User: The target is a UPF0033 domain-containing protein from Oceanospirillales, possibly just one domain of it, and the binder is a nanobody.

Target sequence: MGANVSDLTRQEFTLQLDLKGLSCPLPLLKMKLALKKLEPGQIIYVETSDSGSWQDFHKFTTITDNELISAQECDSSYQFVIKKGS

Starting design: QVQLQESGGGLVAAGGSLRLSCAASGNISRINAMGWYRQAPGKERELVASILNKRSPDYADSVKGRFTISRDNAKNTVYLAMASLKPEDTAVYYCAASRSAIIDRSGRFNPLGAYWGQGTQVTVSS

Predicted complex (target, then binder):
Amino acid sequence: MGANVSDLTRQEFTLQLDLKGLSCPLPLLKMKLALKKLEPGQIIYVETSDSGSWQDFHKFTTITDNELISAQECDSSYQFVIKKGS
Amino acid sequence: QVQLQESGGGLVAAGGSLRLSCAASGNISRINAMGWYRQAPGKERELVASILNKRSPDYADSVKGRFTISRDNAKNTVYLAMASLKPEDTAVYYCAASRSAIIDRSGRFNPLGAYWGQGTQVTVSS
Repeated sequence: MGANVSDLTRQEFTLQLDLKGLSCPLPLLKMKLALKKLEPGQIIYVETSDSGSWQDFHKFTTITDNELISAQECDSSYQFVIKKGS
Repeated sequence: QVQLQESGGGLVAAGGSLRLSCAASGNISRINAMGWYRQAPGKERELVASILNKRSPDYADSVKGRFTISRDNAKNTVYLAMASLKPEDTAVYYCAASRSAIIDRSGRFNPLGAYWGQGTQVTVSS
């Protein structure tokens, strides 16, 4: 059992964002808008279904101060846990 | 363990204004989201306005441009300034506070594990 939504709820996400059914570039854009609502150190959980989001989210967190705490693929969806950077 | 106290409701003529207040007390240190919901008779409770931290408030389409949510962290109070009121705004208005929220596939903001106030009646006469 890798880190899944039920296991991660004990870590208290500040915001959960459901982006299943959206195609690129919408998952990345909406996730960036949601991050603007957070204070540094707060954590967002994001769920997507478009395979392009996997690369987009990894690239975004690599080039910004936002930390990708975990990323998983389960069934036909992707789950990301991201910590807001400064 | 969080108590919410609403005030400011009442009867107002169409086109009028009201300001609702909601003061939070108790174990409020981990409250990140606050908002206002309303329920008209025979309808489901719906989001009116919400604010996460002090950023980018969200509004229901039906109230955009007429209602403004604001938050005073020093007083742990959230306000809803309502202008240009219409009879369809008649409802019981509830304050909600939560540690976390979800934005669903429709883009709607929903608190998770929210504390709720008792509600305050707003009646807009035509």

How does this design sit?

Advisor: Every structure and binding outcome here comes from prediction rather than measurement. Numbering runs sequentially along each chain, without an antibody scheme.

The binder's CDR3 lies along a target strand, with Ala101 and Ile103 hydrogen-bonding backbone to backbone across the target's Thr14, Gln16 and Asp18. Ile103 also rests against target Leu15 and Leu17. CDR2 gathers around the target's Lys37 and Glu39, while binder Arg30 and Arg99 both form salt bridges with target Glu12. Each trial is compared with the reference, the best design up to that point.

User: What does Leu112Phe do in CDR3?

Advisor: Predicted affinity is much lower. The leucine only grazes target Gln16, and with phenylalanine there is no reliable pose, so contacts cannot explain the drop. The starting design remains the reference.

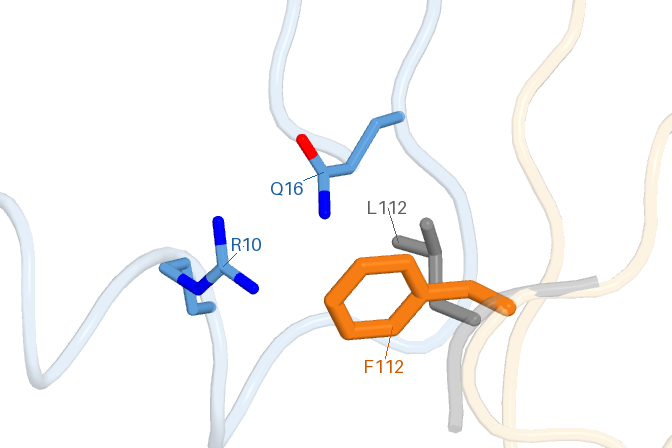
Leu112Phe near target Arg10 and Gln16, with the old side chain gray, the new one orange and target residues blue. Each close-up shows one of several predicted models, with close polar atoms joined by dashes; a bond that most other predictions lack is treated as absent in the text.

User: And Arg30Asn, in CDR1?

Advisor: Predicted affinity is essentially unchanged, and the reference stays. Neutral asparagine gives up the salt bridge to target Glu12 and finds no steady replacement. That bridge seems dispensable, perhaps because binder Arg99 pairs with the same glutamate.

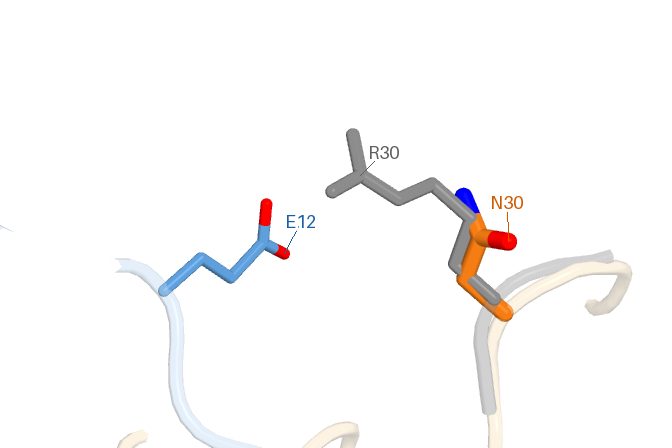
Arg30Asn beside target Glu12.

User: What about Lys54Asp in CDR2, together with Leu112Phe and Gly113Asn?

Advisor: The combination is computed to be favorable and becomes the reference. Phe112 now lies against Asp7, Arg10 and Gln11 on a target helix, and Asn113 hydrogen-bonds to Gln11, which the glycine did not reach. Binder Ser100 gains hydrogen bonds to target Gln16 and the Phe13 backbone.

Asp54, replacing a lysine with no steady contact, sits near the like charge of target Glu39, and binder Asp58 loses its bridge to target Lys37. No single substitution can take the credit, but since Leu112Phe alone was unfavorable, its effect appears to depend on its companions.

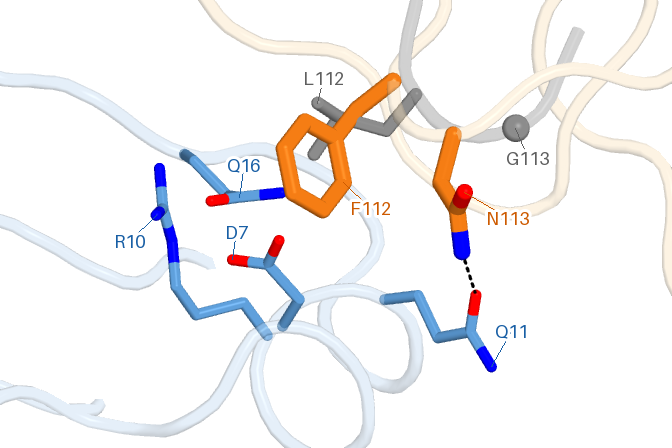
Leu112Phe and Gly113Asn with target Asp7, Arg10, Gln11 and Gln16.

User: How does Phe109Tyr fare in CDR3?

Advisor: It is computed to be strongly unfavorable and is dropped. The phenylalanine has no steady target contact, whereas tyrosine leans on target Lys37. Meanwhile binder Ser100 loses its hold on target Gln11, Phe13 and Gln16, suggesting that the added hydroxyl shifts the loop.

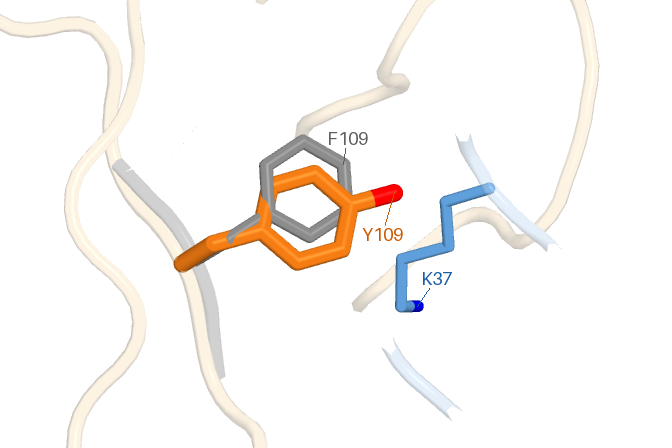
Phe109Tyr near target Lys37.

User: What happens with Ile103Tyr, also in CDR3?

Advisor: Predicted affinity is far lower, so isoleucine stays. It nestles against target Leu15 and Leu17 while its backbone bonds to Gln16. The tyrosine variant has no dependable pose; plausibly, a large, rigid ring does not fit where the two chains pair.

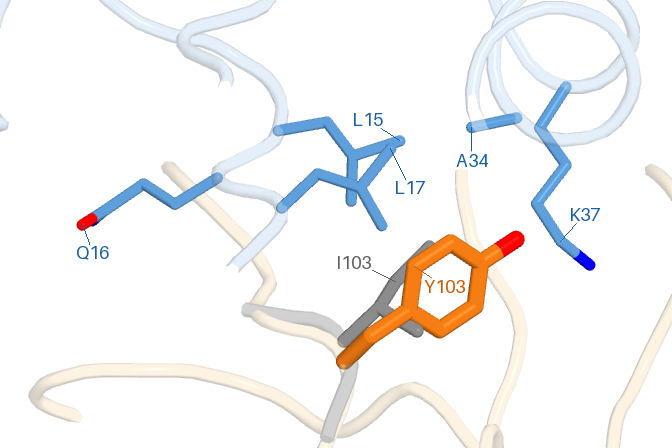
Ile103Tyr among target Leu15, Gln16, Leu17, Ala34 and Lys37.

User: And Arg55Phe, in CDR2?

Advisor: This substitution is computed to be very unfavorable, and the reference holds. Arginine lies against target Lys37, while phenylalanine meets Glu39 instead, a poor partner for a nonpolar ring. Binder Ser100 also loses both hydrogen bonds and Phe112 leaves target Asp7, so the disturbance seems to reach CDR3.

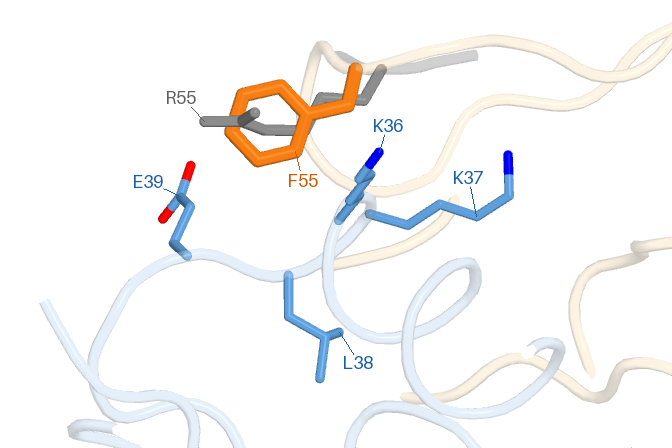
Arg55Phe alongside target Lys36, Lys37, Leu38 and Glu39.

User: Suppose Arg55His, Ile102Leu and Ile103His are combined?

Advisor: Predicted affinity is much lower, and none is kept. In the reference, these positions touch target Lys37, Gln16 and the Leu15/Leu17 pair, respectively. The variant yields no trustworthy pose. Another ring at 103 is a suspect, but the three effects cannot be separated.

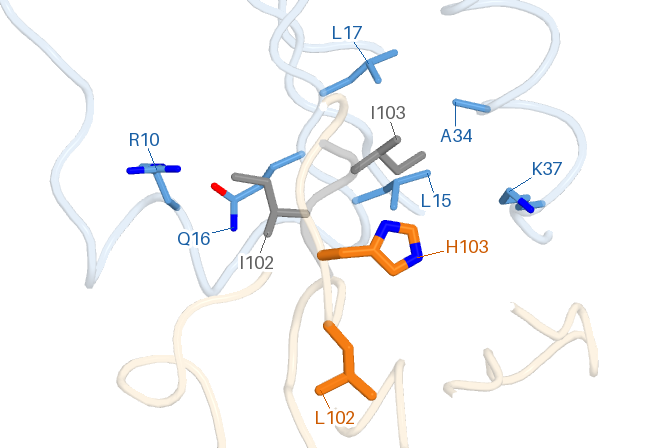
Ile102Leu and Ile103His, laid onto the earlier pose, near target Leu15, Gln16 and Leu17.

User: What does Arg99Asn do in CDR3?

Advisor: It is computed to be strongly unfavorable, so arginine remains. The salt bridge to target Glu12 disappears, and the shorter asparagine only brushes Phe13 and Thr14. Next door, binder Ser100 loses both hydrogen bonds. Unlike Arg30, this arginine may help hold CDR3 in place.

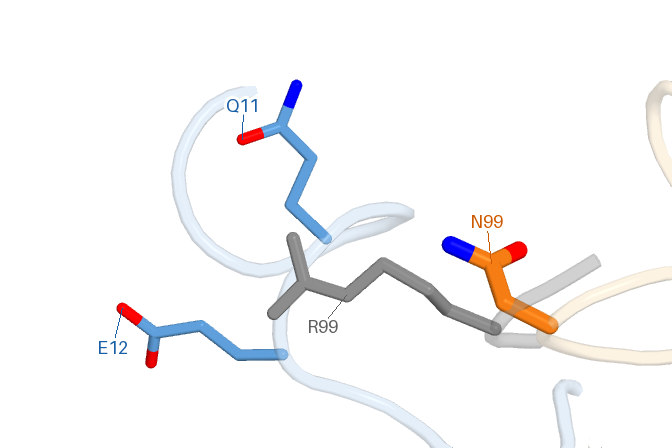
Arg99Asn near target Gln11 and Glu12.

User: What about Ala114Pro, toward the end of CDR3?

Advisor: Predicted affinity is higher, making this the new reference. Neither residue touches the target steadily, so the effect is presumably indirect: proline restricts the backbone and may steady the loop. Binder Ser100 gains a hydrogen bond to the backbone of target Arg10, and binder Arg55 trades its contact with target Lys37 for a bond to the Leu38 backbone.

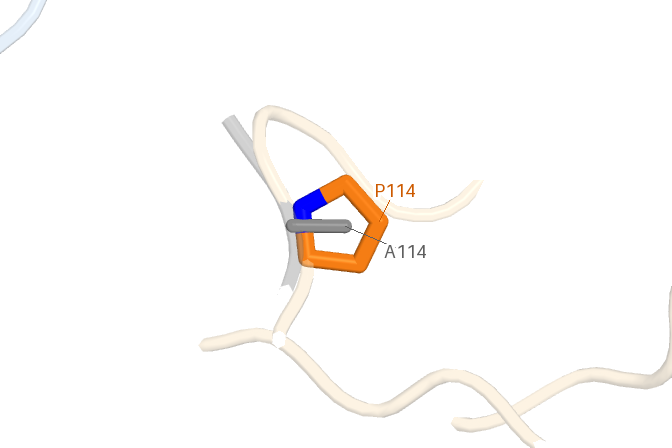
Ala114Pro, with no target residue close enough to be drawn.

User: And Leu52Met, in CDR2?

Advisor: That is computed to be unfavorable and is not carried forward. Methionine keeps leucine's contacts with target Leu15 and Lys37 and adds Thr14. However, binder Arg99 loses its bridge to target Glu12, and Ser100 its bond to target Arg10. The longer side chain may nudge the binder out of position.

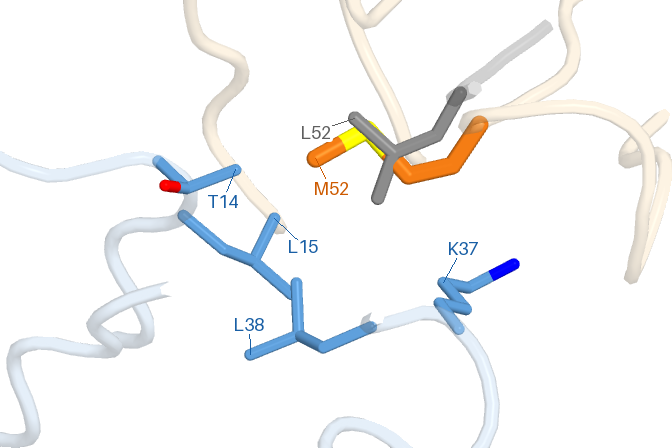
Leu52Met with target Thr14, Leu15, Lys37 and Leu38.

User: How does Arg55Gly fare?

Advisor: Predicted affinity is higher, and glycine joins the reference. It gives up arginine's bond to the target Leu38 backbone and makes no steady contact itself. Binder Asn53 also lets go of the target, but Asp54 now forms a salt bridge with target Lys37, and Ser56 hydrogen-bonds to that lysine. Binder Ile103 regains its backbone bond to target Asp18.

Given the phenylalanine result, removing the positive charge is apparently not enough. Glycine's small size and flexibility probably let CDR2 settle around the lysine.

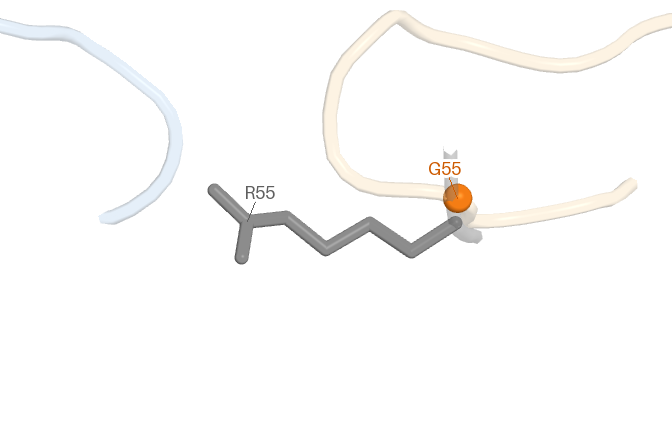
Arg55Gly, with the old binder laid onto the new pose and no target residue close enough to be drawn.

User: What happens with Leu52Ile?

Advisor: Predicted affinity is lower, so leucine stays. Both isomers touch target Lys37, but with isoleucine, binder Asp54 loses its bridge to that lysine and binder Arg105 leaves target Leu19. Together with the methionine result, this suggests that shape matters here beyond hydrophobicity.

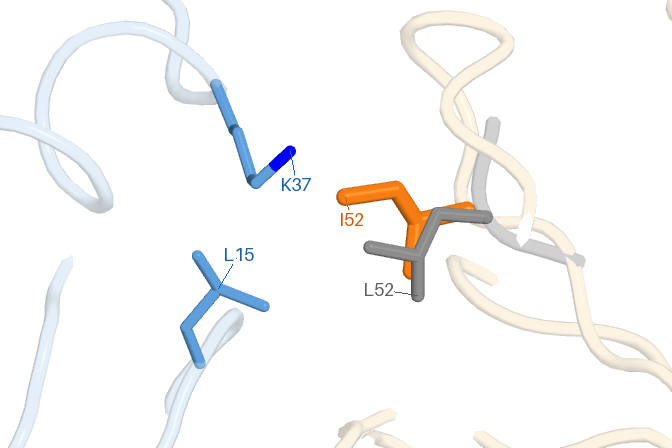
Leu52Ile beside target Leu15 and Lys37.

User: And Ile103Met?

Advisor: It is computed to be roughly neutral, leaving the reference as it is. Methionine keeps the backbone bond to target Gln16 and the contact with Leu17, but not those with Leu15 and Asp18. Binder Asp54 and Asn113 lose their polar contacts too. The contacts don't explain why this costs so little, though a flexible aliphatic chain seems to fit where tyrosine does not.

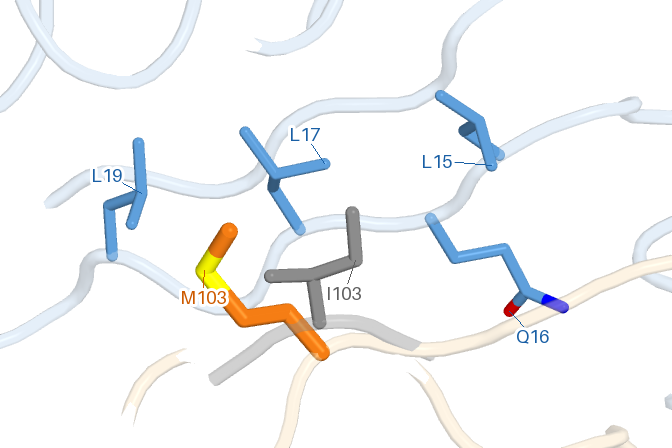
Ile103Met with target Leu15, Gln16, Leu17 and Leu19.

User: What does the reversion Phe112Leu do?

Advisor: It is computed to be unfavorable, and phenylalanine is retained. The ring spans target Asp7, Arg10, Gln11 and Gln16, whereas leucine reaches only Gln16. Binder Ser100 also loses its two hydrogen bonds. This isolates a benefit of Phe112 in the present background, probably from its broad face covering the helix, even though it was unfavorable in the starting design.

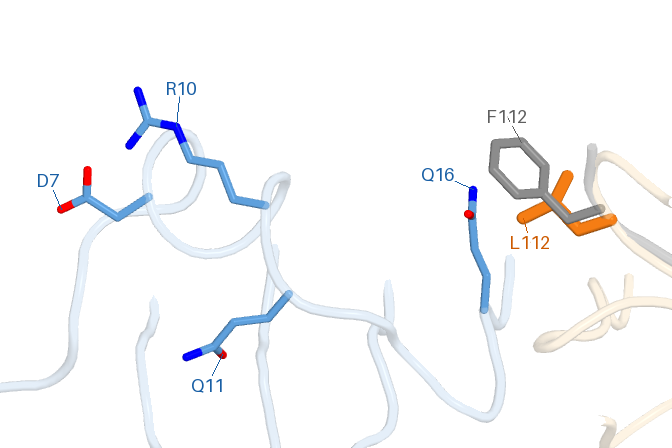
Phe112Leu against target Asp7, Arg10, Gln11 and Gln16.

User: What about Arg30Ser, Ile103Val and Asp104Tyr together?

Advisor: Predicted affinity is far lower, and all three are discarded. Ser30 lacks the bridge to target Glu12. Val103 keeps both backbone bonds and touches target Leu17, but misses Leu15. Position 104 goes from skimming target Leu17 and Asp18 to skimming only Asp18. Binder Leu52, Ile102 and Asn113 each lose a contact as well. Earlier trials tolerated losing the Arg30 bridge or the Leu15 contact, so the cause remains unclear.

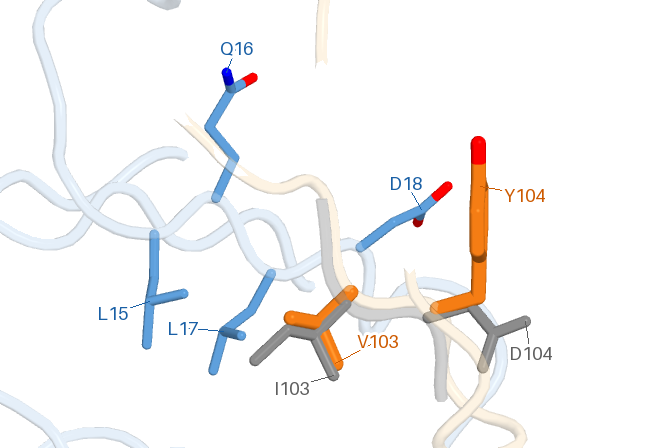
Ile103Val and Asp104Tyr along target Leu15, Gln16, Leu17 and Asp18.

User: How does Phe112Asp fare?

Advisor: Predicted affinity is lower, so the reference stands. Aspartate hydrogen-bonds to target Gln16 but abandons Asp7, Arg10 and Gln11, and binder Arg99 loses its bridge to target Glu12. Although this patch is polar, one hydrogen bond seems a poor exchange for the ring's coverage.

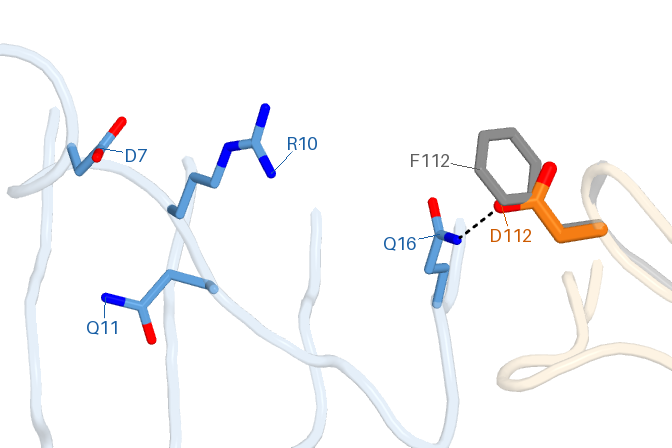
Phe112Asp with target Asp7, Arg10, Gln11 and Gln16.

User: And Asp54Gly?

Advisor: The substitution is computed to be strongly unfavorable, and aspartate stays. Glycine cannot bridge to target Lys37 and only grazes Glu39. Binder Ser56 loses its bond to the lysine, and binder Ile103 and Arg105 lose their backbone bonds to target Asp18. New contacts from Ile103 and Phe109 do not compensate. The aspartate may anchor CDR2 in a way that supports the strand pairing.

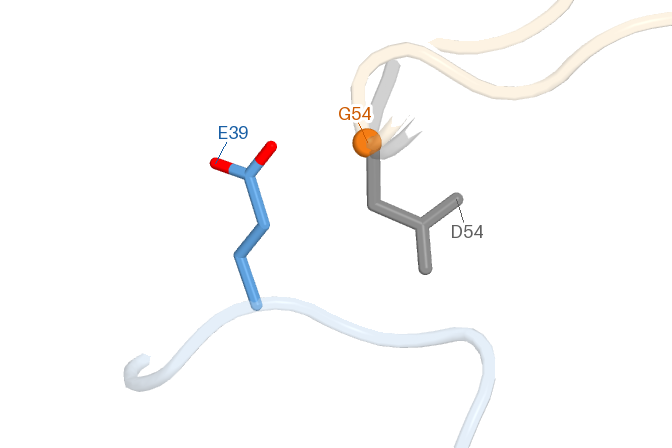
Asp54Gly near target Glu39, with the old binder laid onto the new pose.

User: What happens with Arg105Asp, in CDR3?

Advisor: Predicted affinity is lower, and arginine is kept. Both residues use their backbone to bond with target Asp18 and Lys30, and both touch Leu22. Only arginine also lies against target Leu19 and hydrogen-bonds to the Lys20 backbone. Aspartate is short and lacks arginine's hydrogen-bond donors, which likely explains the loss.

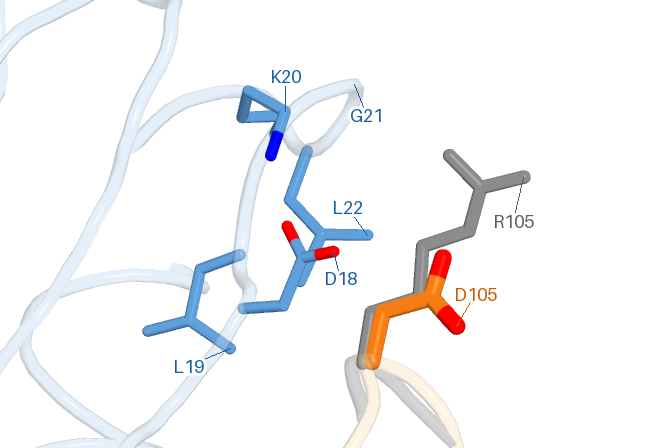
Arg105Asp beside target Asp18, Leu19, Lys20, Gly21 and Leu22.

User: What about Ser100Glu, Phe112Tyr and Asn113Gln together?

Advisor: The set is computed to be unfavorable and is not adopted. Glu100 still bonds to target Gln16 and touches Phe13, but loses serine's bond to the Phe13 backbone and its contact with Gln11. Tyr112 gives up the target helix and only brushes Gln16, while Gln113 lacks asparagine's bond to target Gln11. All three are larger, so crowding is plausible, but none can be blamed individually.

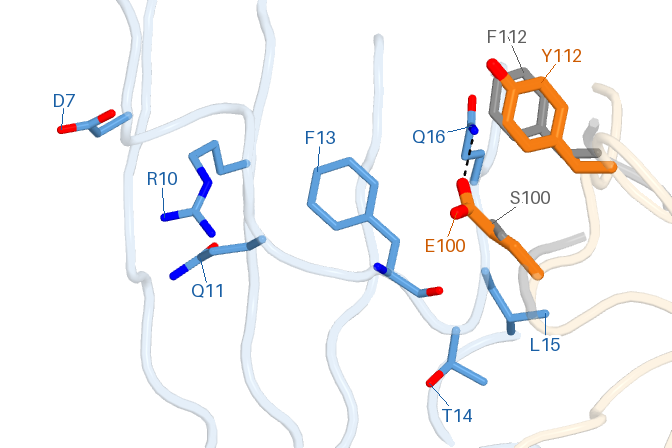
Ser100Glu and Phe112Tyr near target Asp7, Arg10, Gln11, Phe13 and Gln16.

User: Which design comes out best overall?

Advisor: The one carrying Lys54Asp, Arg55Gly, Leu112Phe, Gly113Asn and Ala114Pro. Its predicted affinity is much higher than the starting design's, and its interface is modelled with confidence.

Final design: QVQLQESGGGLVAAGGSLRLSCAASGNISRINAMGWYRQAPGKERELVASILNDGSPDYADSVKGRFTISRDNAKNTVYLAMASLKPEDTAVYYCAASRSAIIDRSGRFNPFNPYWGQGTQVTVSS

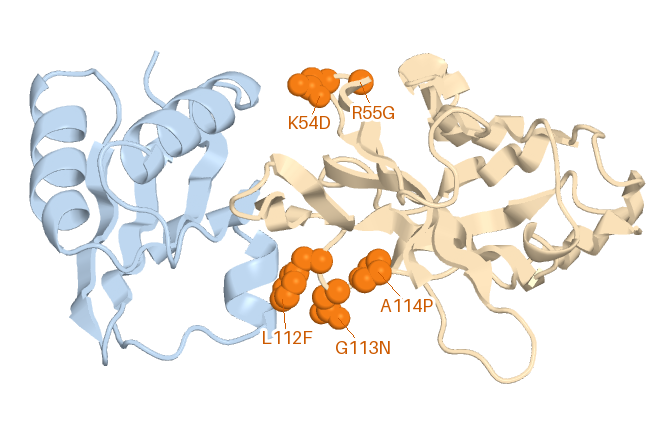
The whole final complex, target pale blue and binder pale orange, with side chains that differ from the start as orange spheres.

User: So what does this target want from a binder?

Advisor: The predictions favor a CDR3 that pairs backbone to backbone with the target from Thr14 to Asp18, with isoleucine or methionine at binder position 103 and a long Arg105 reaching target Leu19 and Lys20. Around the target's Asp7 to Glu12 helix, they favor Arg99 for the glutamate, a small polar Ser100, and Phe112 accompanied by Asn113, with Pro114 behind them. At target Lys37, they favor the binder's Leu52, an acidic Asp54 and a hydrogen-bonding Ser56, with glycine at 55.

They disfavor tyrosine at binder positions 103 and 109, phenylalanine at 55, isoleucine or methionine at 52, and the smaller replacements tried at 54, 99, 105 and 112. A new contact is often not worth having if it displaces existing ones, and a substitution that is unfavorable alone can be favorable in another background.